# Designing a Minibinder for DarP, Edit by Edit

The target is DarP, the dual-action ribosomal maturation protein from Gammaproteobacteria; the sequence used here may be one domain of it.

Target sequence: MADDTHLDDEDFGPSKTELKREMTARQDLGVALTQLSERELAQIPIDDERLRLAIEEVKRITTKSARRRHFQFIGKLMRDIDPEPIQRALDLLHNAHVQRTEAFHELENLRDAVLAQGDSGVQLVMDRWPQADRQQLRQIVRQHAKESGAGKPPAASRKLFKYLRSLSEEA

Starting binder sequence: SIREMKKLQIETYGEYAEFFKSEYKEMKKQGASEEELAEVKRDVESYKKKFEKGMREFKAEEAAQ

The two are predicted to dock like this:
């Protein structure tokens, strides 16, 4: 019945599916811009003031359906804009975020390993940061053991993470 | 300039109203629910009012120069 809209258009230019994919990609790029903080957005080369105003408007809208309609409007604006500089800037921001997230998780994993090994775990920190305070680390590890045995909130765990983070920032 | 950015913001409200009005008409043809249609219509009216108010204020500021 309606299968003729899906004909292969190799010889006649882009297919209907390819056109829809390109429109979706431009809309997704615009949506990504609306998710950025003000500081992040300042790093994106947006030369079109109507696009900038549209991004700001979407940030003020809370209902899902209204946001979707505004994303469609942004998608329309994106048709007239070179997406490559914007995409490159977004990729750089994403990579920086991923690296900070990985570093955070690595510190969490180290903290957990240190606490799990008790006094032996102190050496894990000393091997990585020789300037670390061994006595302070031992005190934190022993505090954790006491907290675990008494069912208390994990104050030692938070203290250790903060200390590890400070060591990583000095290196 | 500040005046140019102000006018652009006002014009953008008008563009929203026209764009969503076109969407409303298409949704009605396709049998969208009364709730969906009413929501879009409210958006159209809201941006239309912002545009009209902005244009009145812009003209008043221009005449005071």
């Amino acid at each position: 019945m309606a299968d003729d809209t899906h004909l292969d258009d190799e010889d006649f230019g882009p297919s209907k599916t390819e056109l829809k994919r390109e429109m979706t990609a431009r809309q997704d790029l615009g949506v990504a811009l609306t998710q950025l903080s003000e500081r992040e957005l300042a790093q994106i080369p947006i030369d079109d003031e109507r696009l900038r105003l549209a991004i700001e408007e979407v940030k003020r809208i809370t209902t899902k359906s209204a946001r979707r309609r505004h994303f469609q409007f942004i998608g329309k604006l994106m048709r007239d804009i070179d997406p490559e500089p914007i995409q490159r800037a977004l990729d750089l921001l994403h990579n920086a975020h991923v690296q900070r997230t990985e570093a955070f998780h690595e510190l969490e994993n180290l903290r957990d390993a240190v606490l799990a090994q008790g006094d032996s775990g102190v050496q894990l920190v000393m091997d990585r940061w020789p300037q670390a305070d061994r006595q302070q680390l031992r005190q934190i590890v022993r505090q954790h053991a006491k907290e675990s045995g008494a069912g208390k909130p994990p104050a030692a765990s938070r203290k250790l993470f903060k200390y590890l983070r400070s060591l990583s920032e000095e290196a | 300039s500040i005046r140019e950015m102000k006018k652009l913001q006002i014009e953008t409200y008008g563009e929203y109203a026209e764009f969503f009005k076109s969407e409303y008409k298409e949704m009605k043809k396709q049998g969208a629910s009364e709730e969906e249609l009413a929501e879009v219509k409210r958006d159209v009216e809201s941006y239309k009012k912002k545009f009209e108010k902005g244009m009145r204020e812009f003209k008043a500021e221009e005449a005071a120069q």

Every structure here is a computed model, and every effect on binding is a reasonable guess by a structure predictor, not something measured at the bench.

## Around the target's Arg69

The first variant carries two edits, Glu23Leu on the binder's helix 1 and Val40Ala on its helix 2. In the starting design, both old side chains rest against the target's Arg69, one offering a negative charge and the other a small greasy surface. By the score, the variant is inferior to the start, which stays the best design so far. The model no longer settles on a pose it trusts, so there are no new contacts to read. One likely reason is that leucine cannot offer arginine the opposite charge that glutamate does, though the smaller alanine may share the blame.

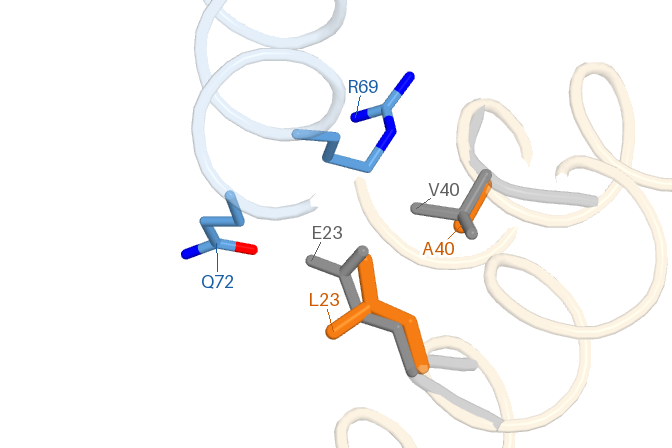
Glu23Leu and Val40Ala near the target's Arg69 and Gln72, with the old side chains in gray, the new ones in orange and the target's residues in blue. In every panel, a dashed line is a polar contact in that particular model; only those that persist from model to model count as bonds in the text.

## The middle of helix 1

Next come Glu15Asp and Phe19His, again on the starting design. Glu15 forms a salt bridge with the target's Arg50 and also lies against its Phe73. Phe19, one turn further along helix 1, covers Gln72, Phe73 and Lys76. Computed binding goes down by a wide margin, and the confident pose disappears. Aspartate keeps the charge but is shorter, while histidine is more polar than phenylalanine. Perhaps the second change matters more, since Phe19 sits against a largely greasy patch, but the pair was only tried together.

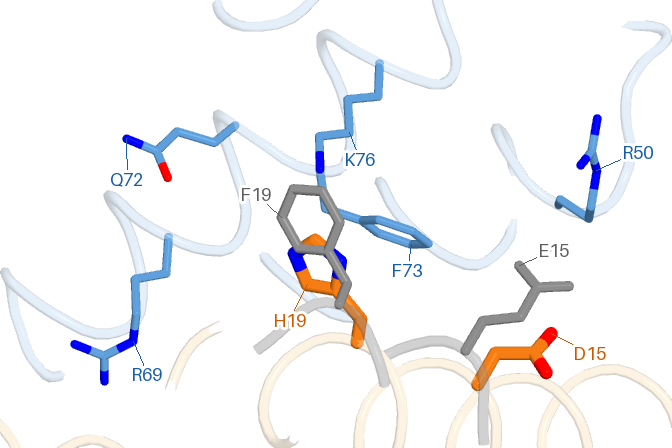
Glu15Asp and Phe19His beside the target's Arg50, Arg69, Gln72, Phe73 and Lys76.

Tyr16Trp and Phe20His are tried together on the same design. Tyr16 touches the target's Glu57, His70 and Phe73, and Phe20 covers Arg69 and His70. This variant is less likely to bind, by the model, and is not carried forward. Trp16 does reach more of the target, adding Leu53 and Ala54 to the old contacts. His20 gains a hydrogen bond to Arg69 but leaves His70. Elsewhere, the binder's Glu15 loses Phe73, and its Tyr47, on helix 2, loses His70. A plausible reading is that the bulkier tryptophan gains its contacts at the expense of its neighbors.

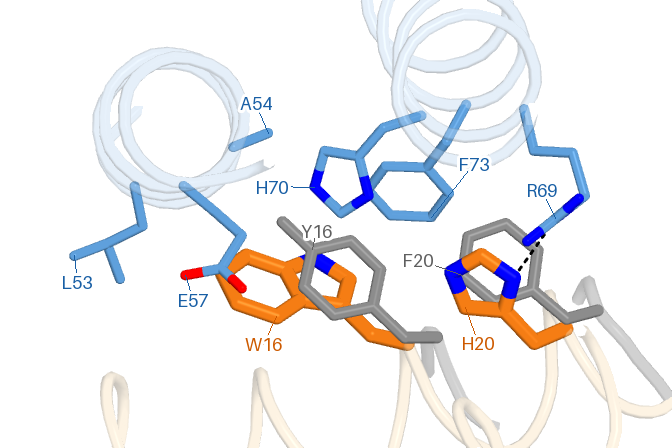
Tyr16Trp and Phe20His among the target's Leu53, Ala54, Glu57, Arg69, His70 and Phe73.

Another variant makes Phe19Ile and Phe20His, changing two neighboring aromatics at once. The old pair spans a continuous stretch of the target, from Arg69 and His70 to Gln72, Phe73 and Lys76. The score puts this variant far below the best design so far, and the predicted complex loses its confidence. Isoleucine is still greasy, but it is smaller than phenylalanine and has no aromatic ring, so the inference is that greasiness alone may not fill this place.

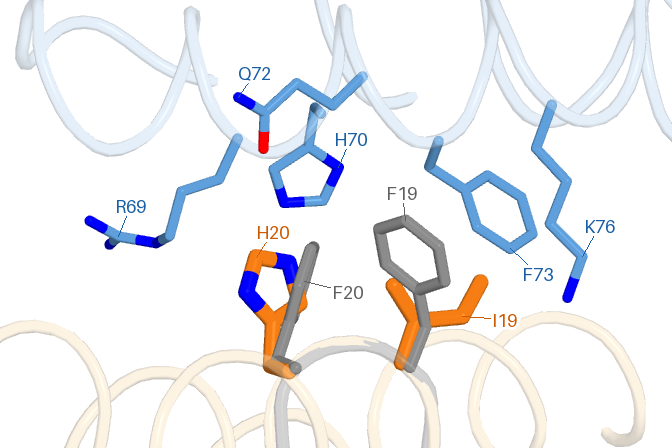
Phe19Ile and Phe20His over the target's Arg69, His70, Gln72, Phe73 and Lys76.

Glu15Ala and Phe19Leu follow. The first removes the salt bridge to the target's Arg50, and the second swaps the ring over Gln72, Phe73 and Lys76 for a smaller greasy side chain. Modelled binding is much worse, with no dependable pose. Either loss could be responsible: alanine has no charge to offer Arg50, and leucine has no ring to lay against Phe73.

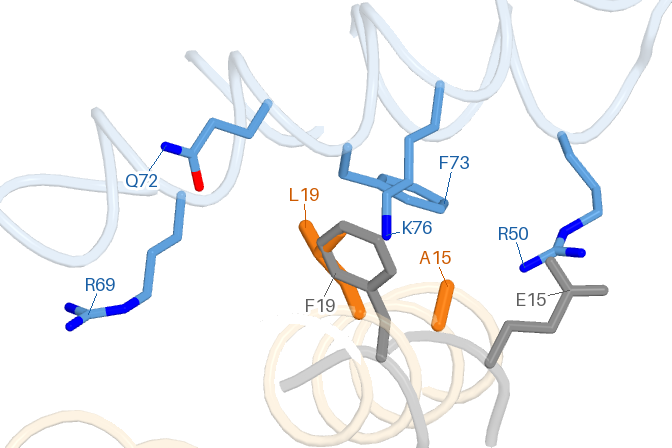
Glu15Ala and Phe19Leu near the target's Arg50, Arg69, Gln72, Phe73 and Lys76.

Position 15 changes again in Glu15Leu, this time paired with Arg56Lys on helix 2. Glu15 still has its salt bridge to Arg50 and its contact with Phe73, while Arg56 has no steady contact with the target. The variant is superior by the score and becomes the best design so far, so both edits are carried forward. Leu15 stays against Phe73 without the salt bridge, and the binder's Leu8 loses its touch on Arg50. The gain probably owes something to placing a greasy side chain beside a greasy ring. Lys56 makes no steady contact either, though its share cannot be ruled out.

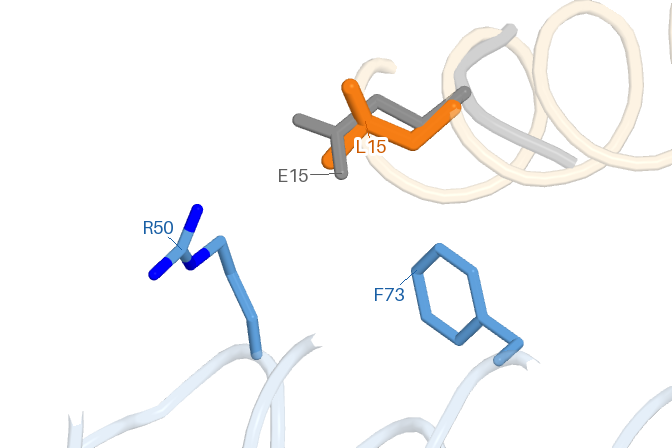
Glu15Leu beside the target's Arg50 and Phe73.

## Helix 1 from position 8 to position 15

On this new best design, Leu8Ala and Tyr16Glu are made together. Leu8, near the start of helix 1, lies against the target's Glu49 and Leu53. Tyr16 still touches Glu57, His70 and Phe73. Predicted binding falls steeply, and the model has no firm placement to offer. Glutamate would put a negative charge near the target's own negative Glu57, a likely source of repulsion, while alanine gives up much of leucine's greasy surface.

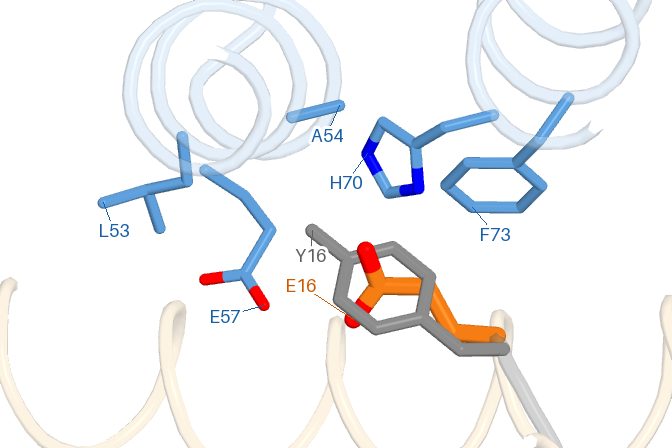
Tyr16Glu facing the target's Leu53, Ala54, Glu57, His70 and Phe73.

The next pair is Leu15Phe on helix 1 and Asp43Tyr on helix 2. Leu15 rests on the target's Phe73, and Asp43 holds a salt bridge with Arg69. The computed result is far worse, and the binding pose can no longer be relied on. Tyrosine has no negative charge with which to pair Arg69, which may explain much of the drop. Whether the larger ring at position 15 also does harm cannot be told from this pair.

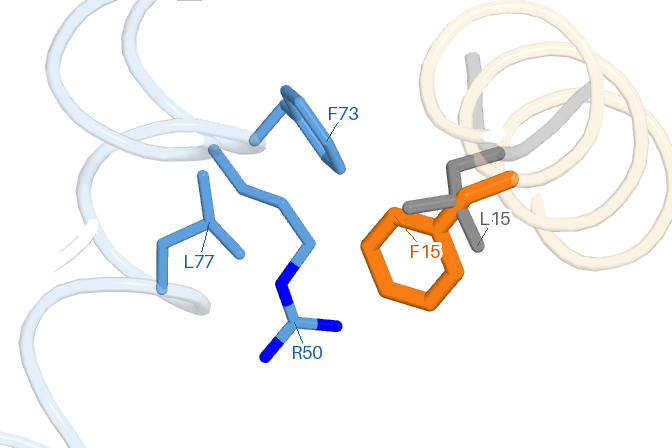
Leu15Phe near the target's Arg50, Phe73 and Leu77.

Thr12Leu and Leu15Ala redistribute greasy bulk along the same face of helix 1. Thr12 only grazes the target's Leu53, while Leu15 covers Phe73. The model finds this variant more likely to bind, and it becomes the best design so far, now with Leu12 and Ala15. Leu12 reaches Arg50, Leu53 and Phe73, and even the small Ala15 keeps its place against Phe73. The binder's Met5 picks up Leu53, and Leu8 regains Arg50. The improvement fits a simple idea: a leucine at position 12 covers greasy surface that threonine barely reached.

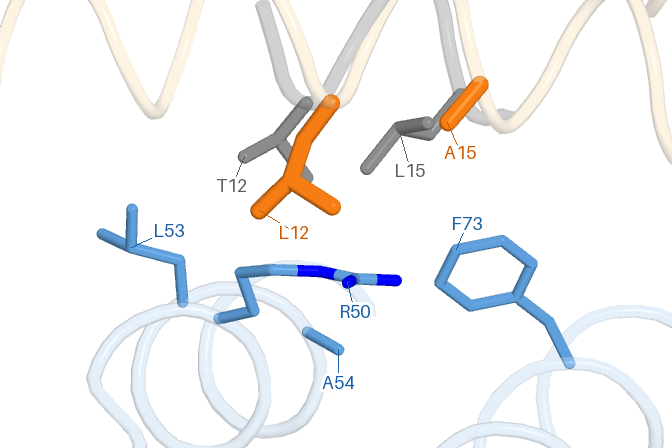
Thr12Leu and Leu15Ala against the target's Arg50, Leu53, Ala54 and Phe73.

## Tyr16 and the surface by Glu57

Tyr16Glu returns on the improved design, now with Lys6Met. Lys6 has no steady contact with the target, whereas Tyr16 still lies against Glu57, His70 and Phe73. The score drops heavily, and confidence in the pose goes with it. Because Lys6 was idle at the interface, suspicion falls mainly on position 16, where glutamate again brings a negative charge toward Glu57.

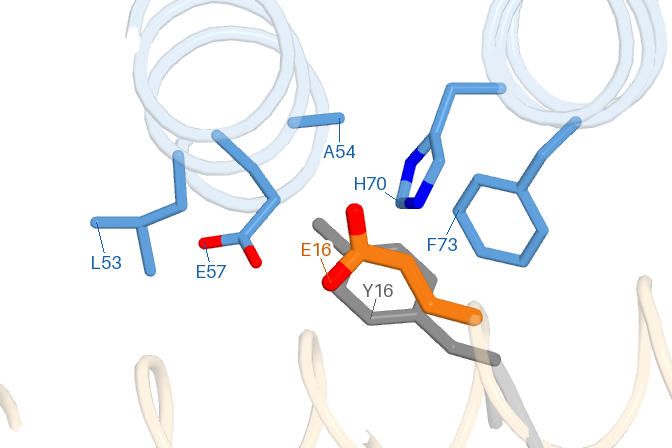
Tyr16Glu beside the target's Leu53, Ala54, Glu57, His70 and Phe73.

The same Tyr16Glu is also tried with Glu36Leu, on helix 2. Glu36, like Lys6, makes no steady contact. Here too the variant is far less likely to bind, by the model. This time the binder is placed differently on the target: Glu16 lies against Phe104, and Leu36 just grazes Ala155 and Arg158. The original site seems to have lost its hold on the binder, which again fits a poor match between Glu16 and Glu57.

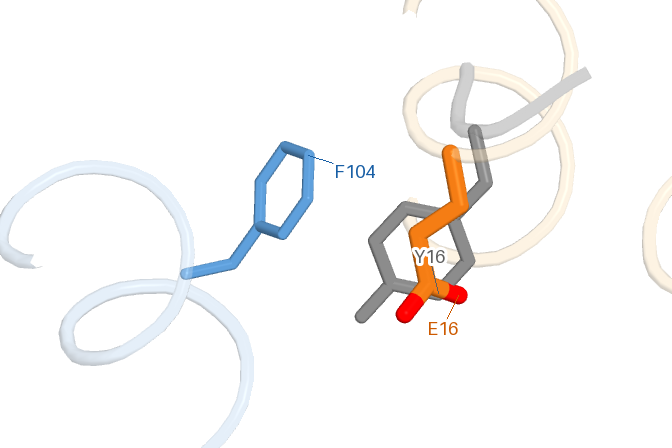
Tyr16Glu in the new pose, near the target's Phe104, with the old binder laid over it.

Lys50Leu and Phe58Tyr sit on helix 2. Lys50 makes only slight contact with the target's Glu57, and Phe58 has no steady contact at all. Computed binding goes up, and both edits join the best design so far. Yet neither Leu50 nor Tyr58 holds a steady contact with the target, so the interface does not explain the gain, nor does it show which edit matters.

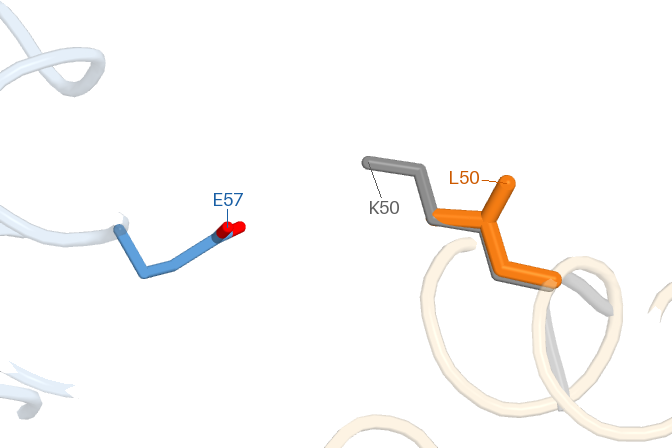
Lys50Leu near the target's Glu57.

## Across both helices

Phe19Leu comes back with Glu39Phe. Phe19 continues to cover Gln72, Phe73 and Lys76, while Glu39, on helix 2, makes a hydrogen bond to the target's Ser65 and a salt bridge with Arg69. The variant is strongly inferior by the score, with no trustworthy pose. Phenylalanine at position 39 cannot replace glutamate's charge next to Arg69, and leucine at 19 again gives up the ring; the two losses cannot be separated here.

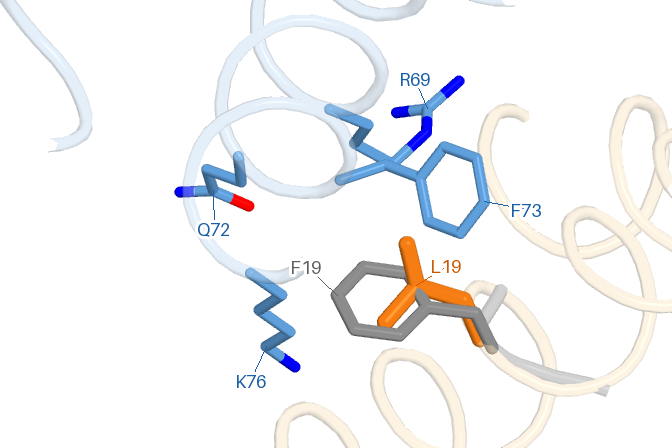
Phe19Leu over the target's Arg69, Gln72, Phe73 and Lys76.

Tyr16Pro and Tyr47Phe change two tyrosines that face the same part of the target. Tyr16 touches Glu57, His70 and Phe73. Tyr47 packs against Glu57 and His70 and forms hydrogen bonds to both. Modelled binding collapses, and so does the confident pose. Proline tends to break helices, so placing it in the middle of helix 1 is a likely cause, although Phe47 also lacks the hydroxyl that lets tyrosine's side chain hydrogen-bond.

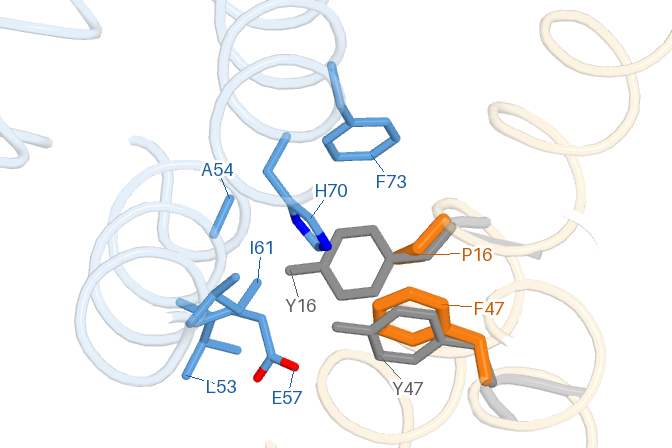
Tyr16Pro and Tyr47Phe around the target's Leu53, Ala54, Glu57, Ile61, His70 and Phe73.

Phe19Leu is next paired with Tyr13Phe. Tyr13 has only a faint contact with the target's Glu57, and Phe19 has its usual three partners. Once more the model's estimate of binding is far lower. Phe13 has no steady contact, and the binder moves to another pose in which Leu19 meets Phe104 and Phe161. With so little at stake at position 13, the loss of the ring at position 19 is the likelier cause.

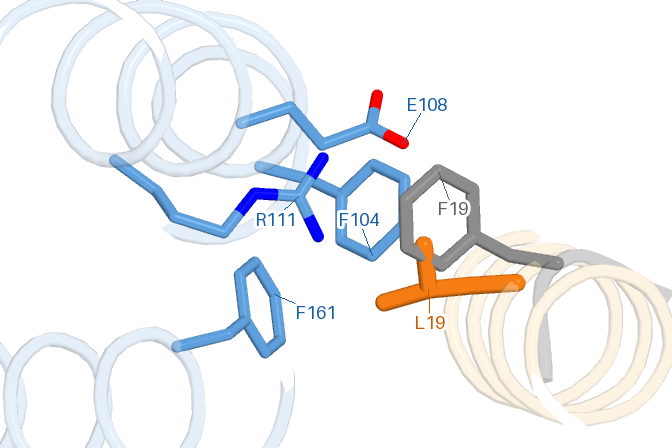
Phe19Leu in the new pose, near the target's Phe104, Glu108, Arg111 and Phe161, with the old binder laid over it.

## Arg69, His70 and their neighbors

Phe20Glu and Glu23Gln lie one turn apart on helix 1. Phe20 covers the target's Arg69 and His70, and Glu23 now only brushes Gln72. The score again falls far below the best design so far. On paper the new contacts look attractive: Glu20 forms a salt bridge with Arg69, and Gln23 hydrogen-bonds to Gln72. But His70 is lost, and the binder's Leu8 lets go of Glu49, Arg50 and Leu53. It seems that one added charge pair does not make up for the greasy cover given away.

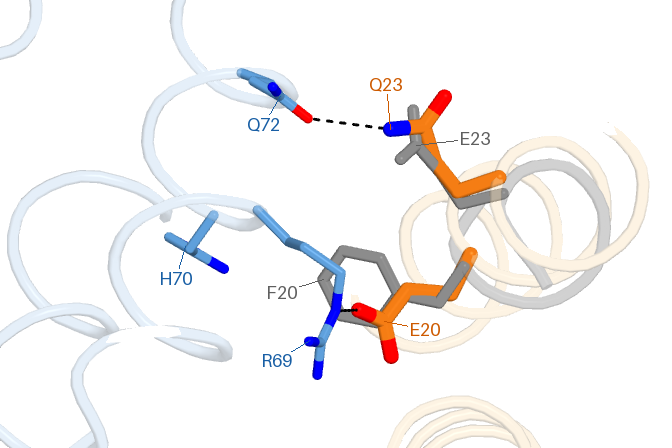
Phe20Glu and Glu23Gln by the target's Arg69, His70 and Gln72.

Leu8Lys is combined with Tyr47Phe. Leu8 lies against Glu49, Arg50 and Leu53, and Tyr47 has its packing and hydrogen bonds at Glu57 and His70. The predicted effect is a large loss, and no pose stands out. Lysine could in principle pair with Glu49, but it also brings a positive charge close to Arg50 and a polar end toward Leu53, which may be why it suits the spot poorly.

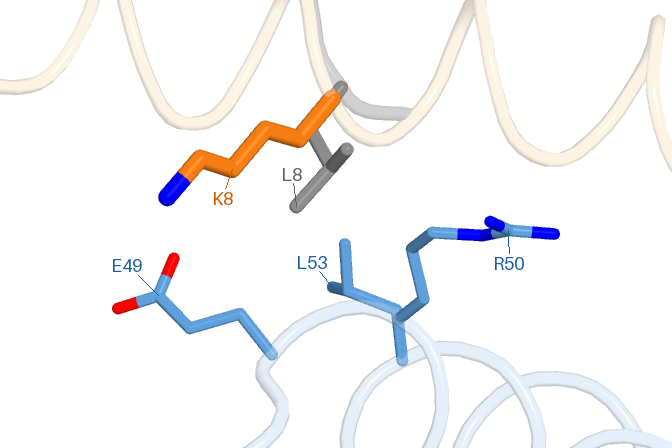
Leu8Lys near the target's Glu49, Arg50 and Leu53.

Tyr16Arg and Phe20Leu test a positive charge at one position and a smaller greasy side chain at the other. The old residues cover Glu57, His70 and Phe73, and Arg69 and His70, respectively. The variant is far less likely to bind, by the model. Arg16 does form a salt bridge with Glu57 and keeps His70 and Phe73, but Leu20 holds only Arg69. The binder's Tyr47 loses Glu57 entirely, along with its hydrogen bond to His70. A matched charge at position 16 apparently cannot repay what the surrounding aromatics lose.

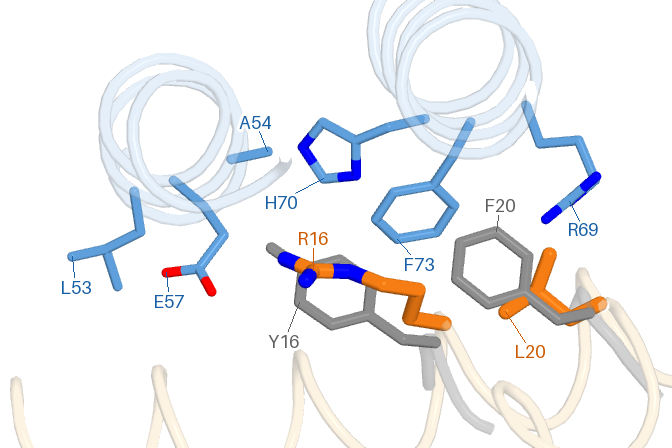
Tyr16Arg and Phe20Leu among the target's Leu53, Ala54, Glu57, Arg69, His70 and Phe73.

Phe19Val and Asp43Asn touch both helices. Phe19 lies over Gln72, Phe73 and Lys76, and Asp43 holds its salt bridge with Arg69. Computed binding drops sharply, without a confident pose. Valine is much smaller than phenylalanine, and asparagine has no charge to offer Arg69, so either edit could plausibly weaken the complex.

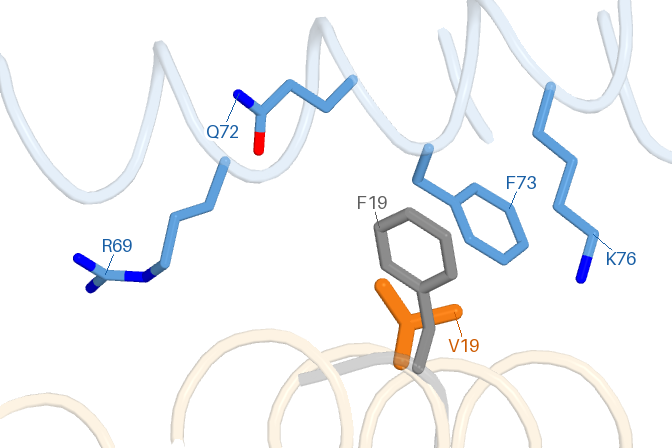
Phe19Val near the target's Arg69, Gln72, Phe73 and Lys76.

The best design overall is therefore the one carrying Thr12Leu, Glu15Ala, Lys50Leu, Arg56Lys and Phe58Tyr. Its predicted binding is far better than the starting design's, and its modelled interface is confident.

Final binder sequence: SIREMKKLQIELYGAYAEFFKSEYKEMKKQGASEEELAEVKRDVESYKKLFEKGMKEYKAEEAAQ

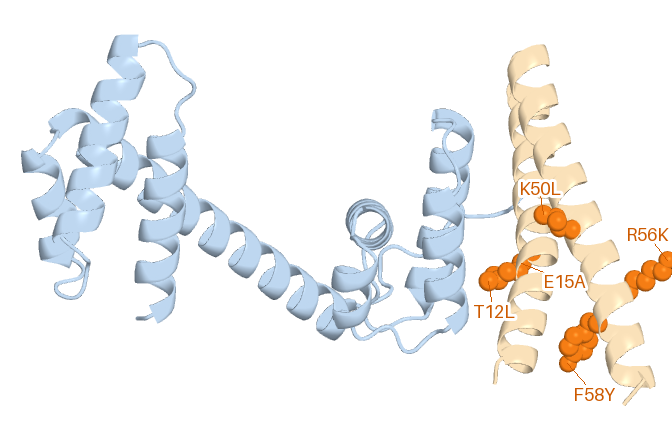
The whole final complex, with the target in pale blue, the binder in pale orange and the side chains that differ from the start as orange spheres.

## What this target wants from a binder

The predictions favor a helix 1 with a greasy, aromatic face. At position 19, they favor phenylalanine over the target's Gln72, Phe73 and Lys76: histidine, isoleucine, leucine and valine all came with large predicted losses, though always beside a second edit. Position 16 favors tyrosine. Tryptophan, glutamate, proline and arginine all did worse there, and the case against glutamate is strongest, because two of its partner edits replaced residues with no steady contact. Phenylalanine also looks best at position 20, by Arg69 and His70, with the same caution about paired edits.

Nearer the start of helix 1, leucine is favored at position 8, and leucine at position 12 came with a predicted gain. Position 15 is more forgiving: leucine and then alanine both appeared in improved variants, so the original salt bridge to Arg50 seems dispensable.

On helix 2, the predictions favor keeping negative charges at positions 39 and 43 for Arg69, and tyrosine at position 47 for Glu57 and His70. None of these was tested alone. The gain that came with Leu50 and Tyr58 remains unexplained by contacts.

What to avoid, then, is shrinking or charging the aromatic face, bringing a negative charge up to Glu57, and trading broad greasy cover for a single new salt bridge or hydrogen bond.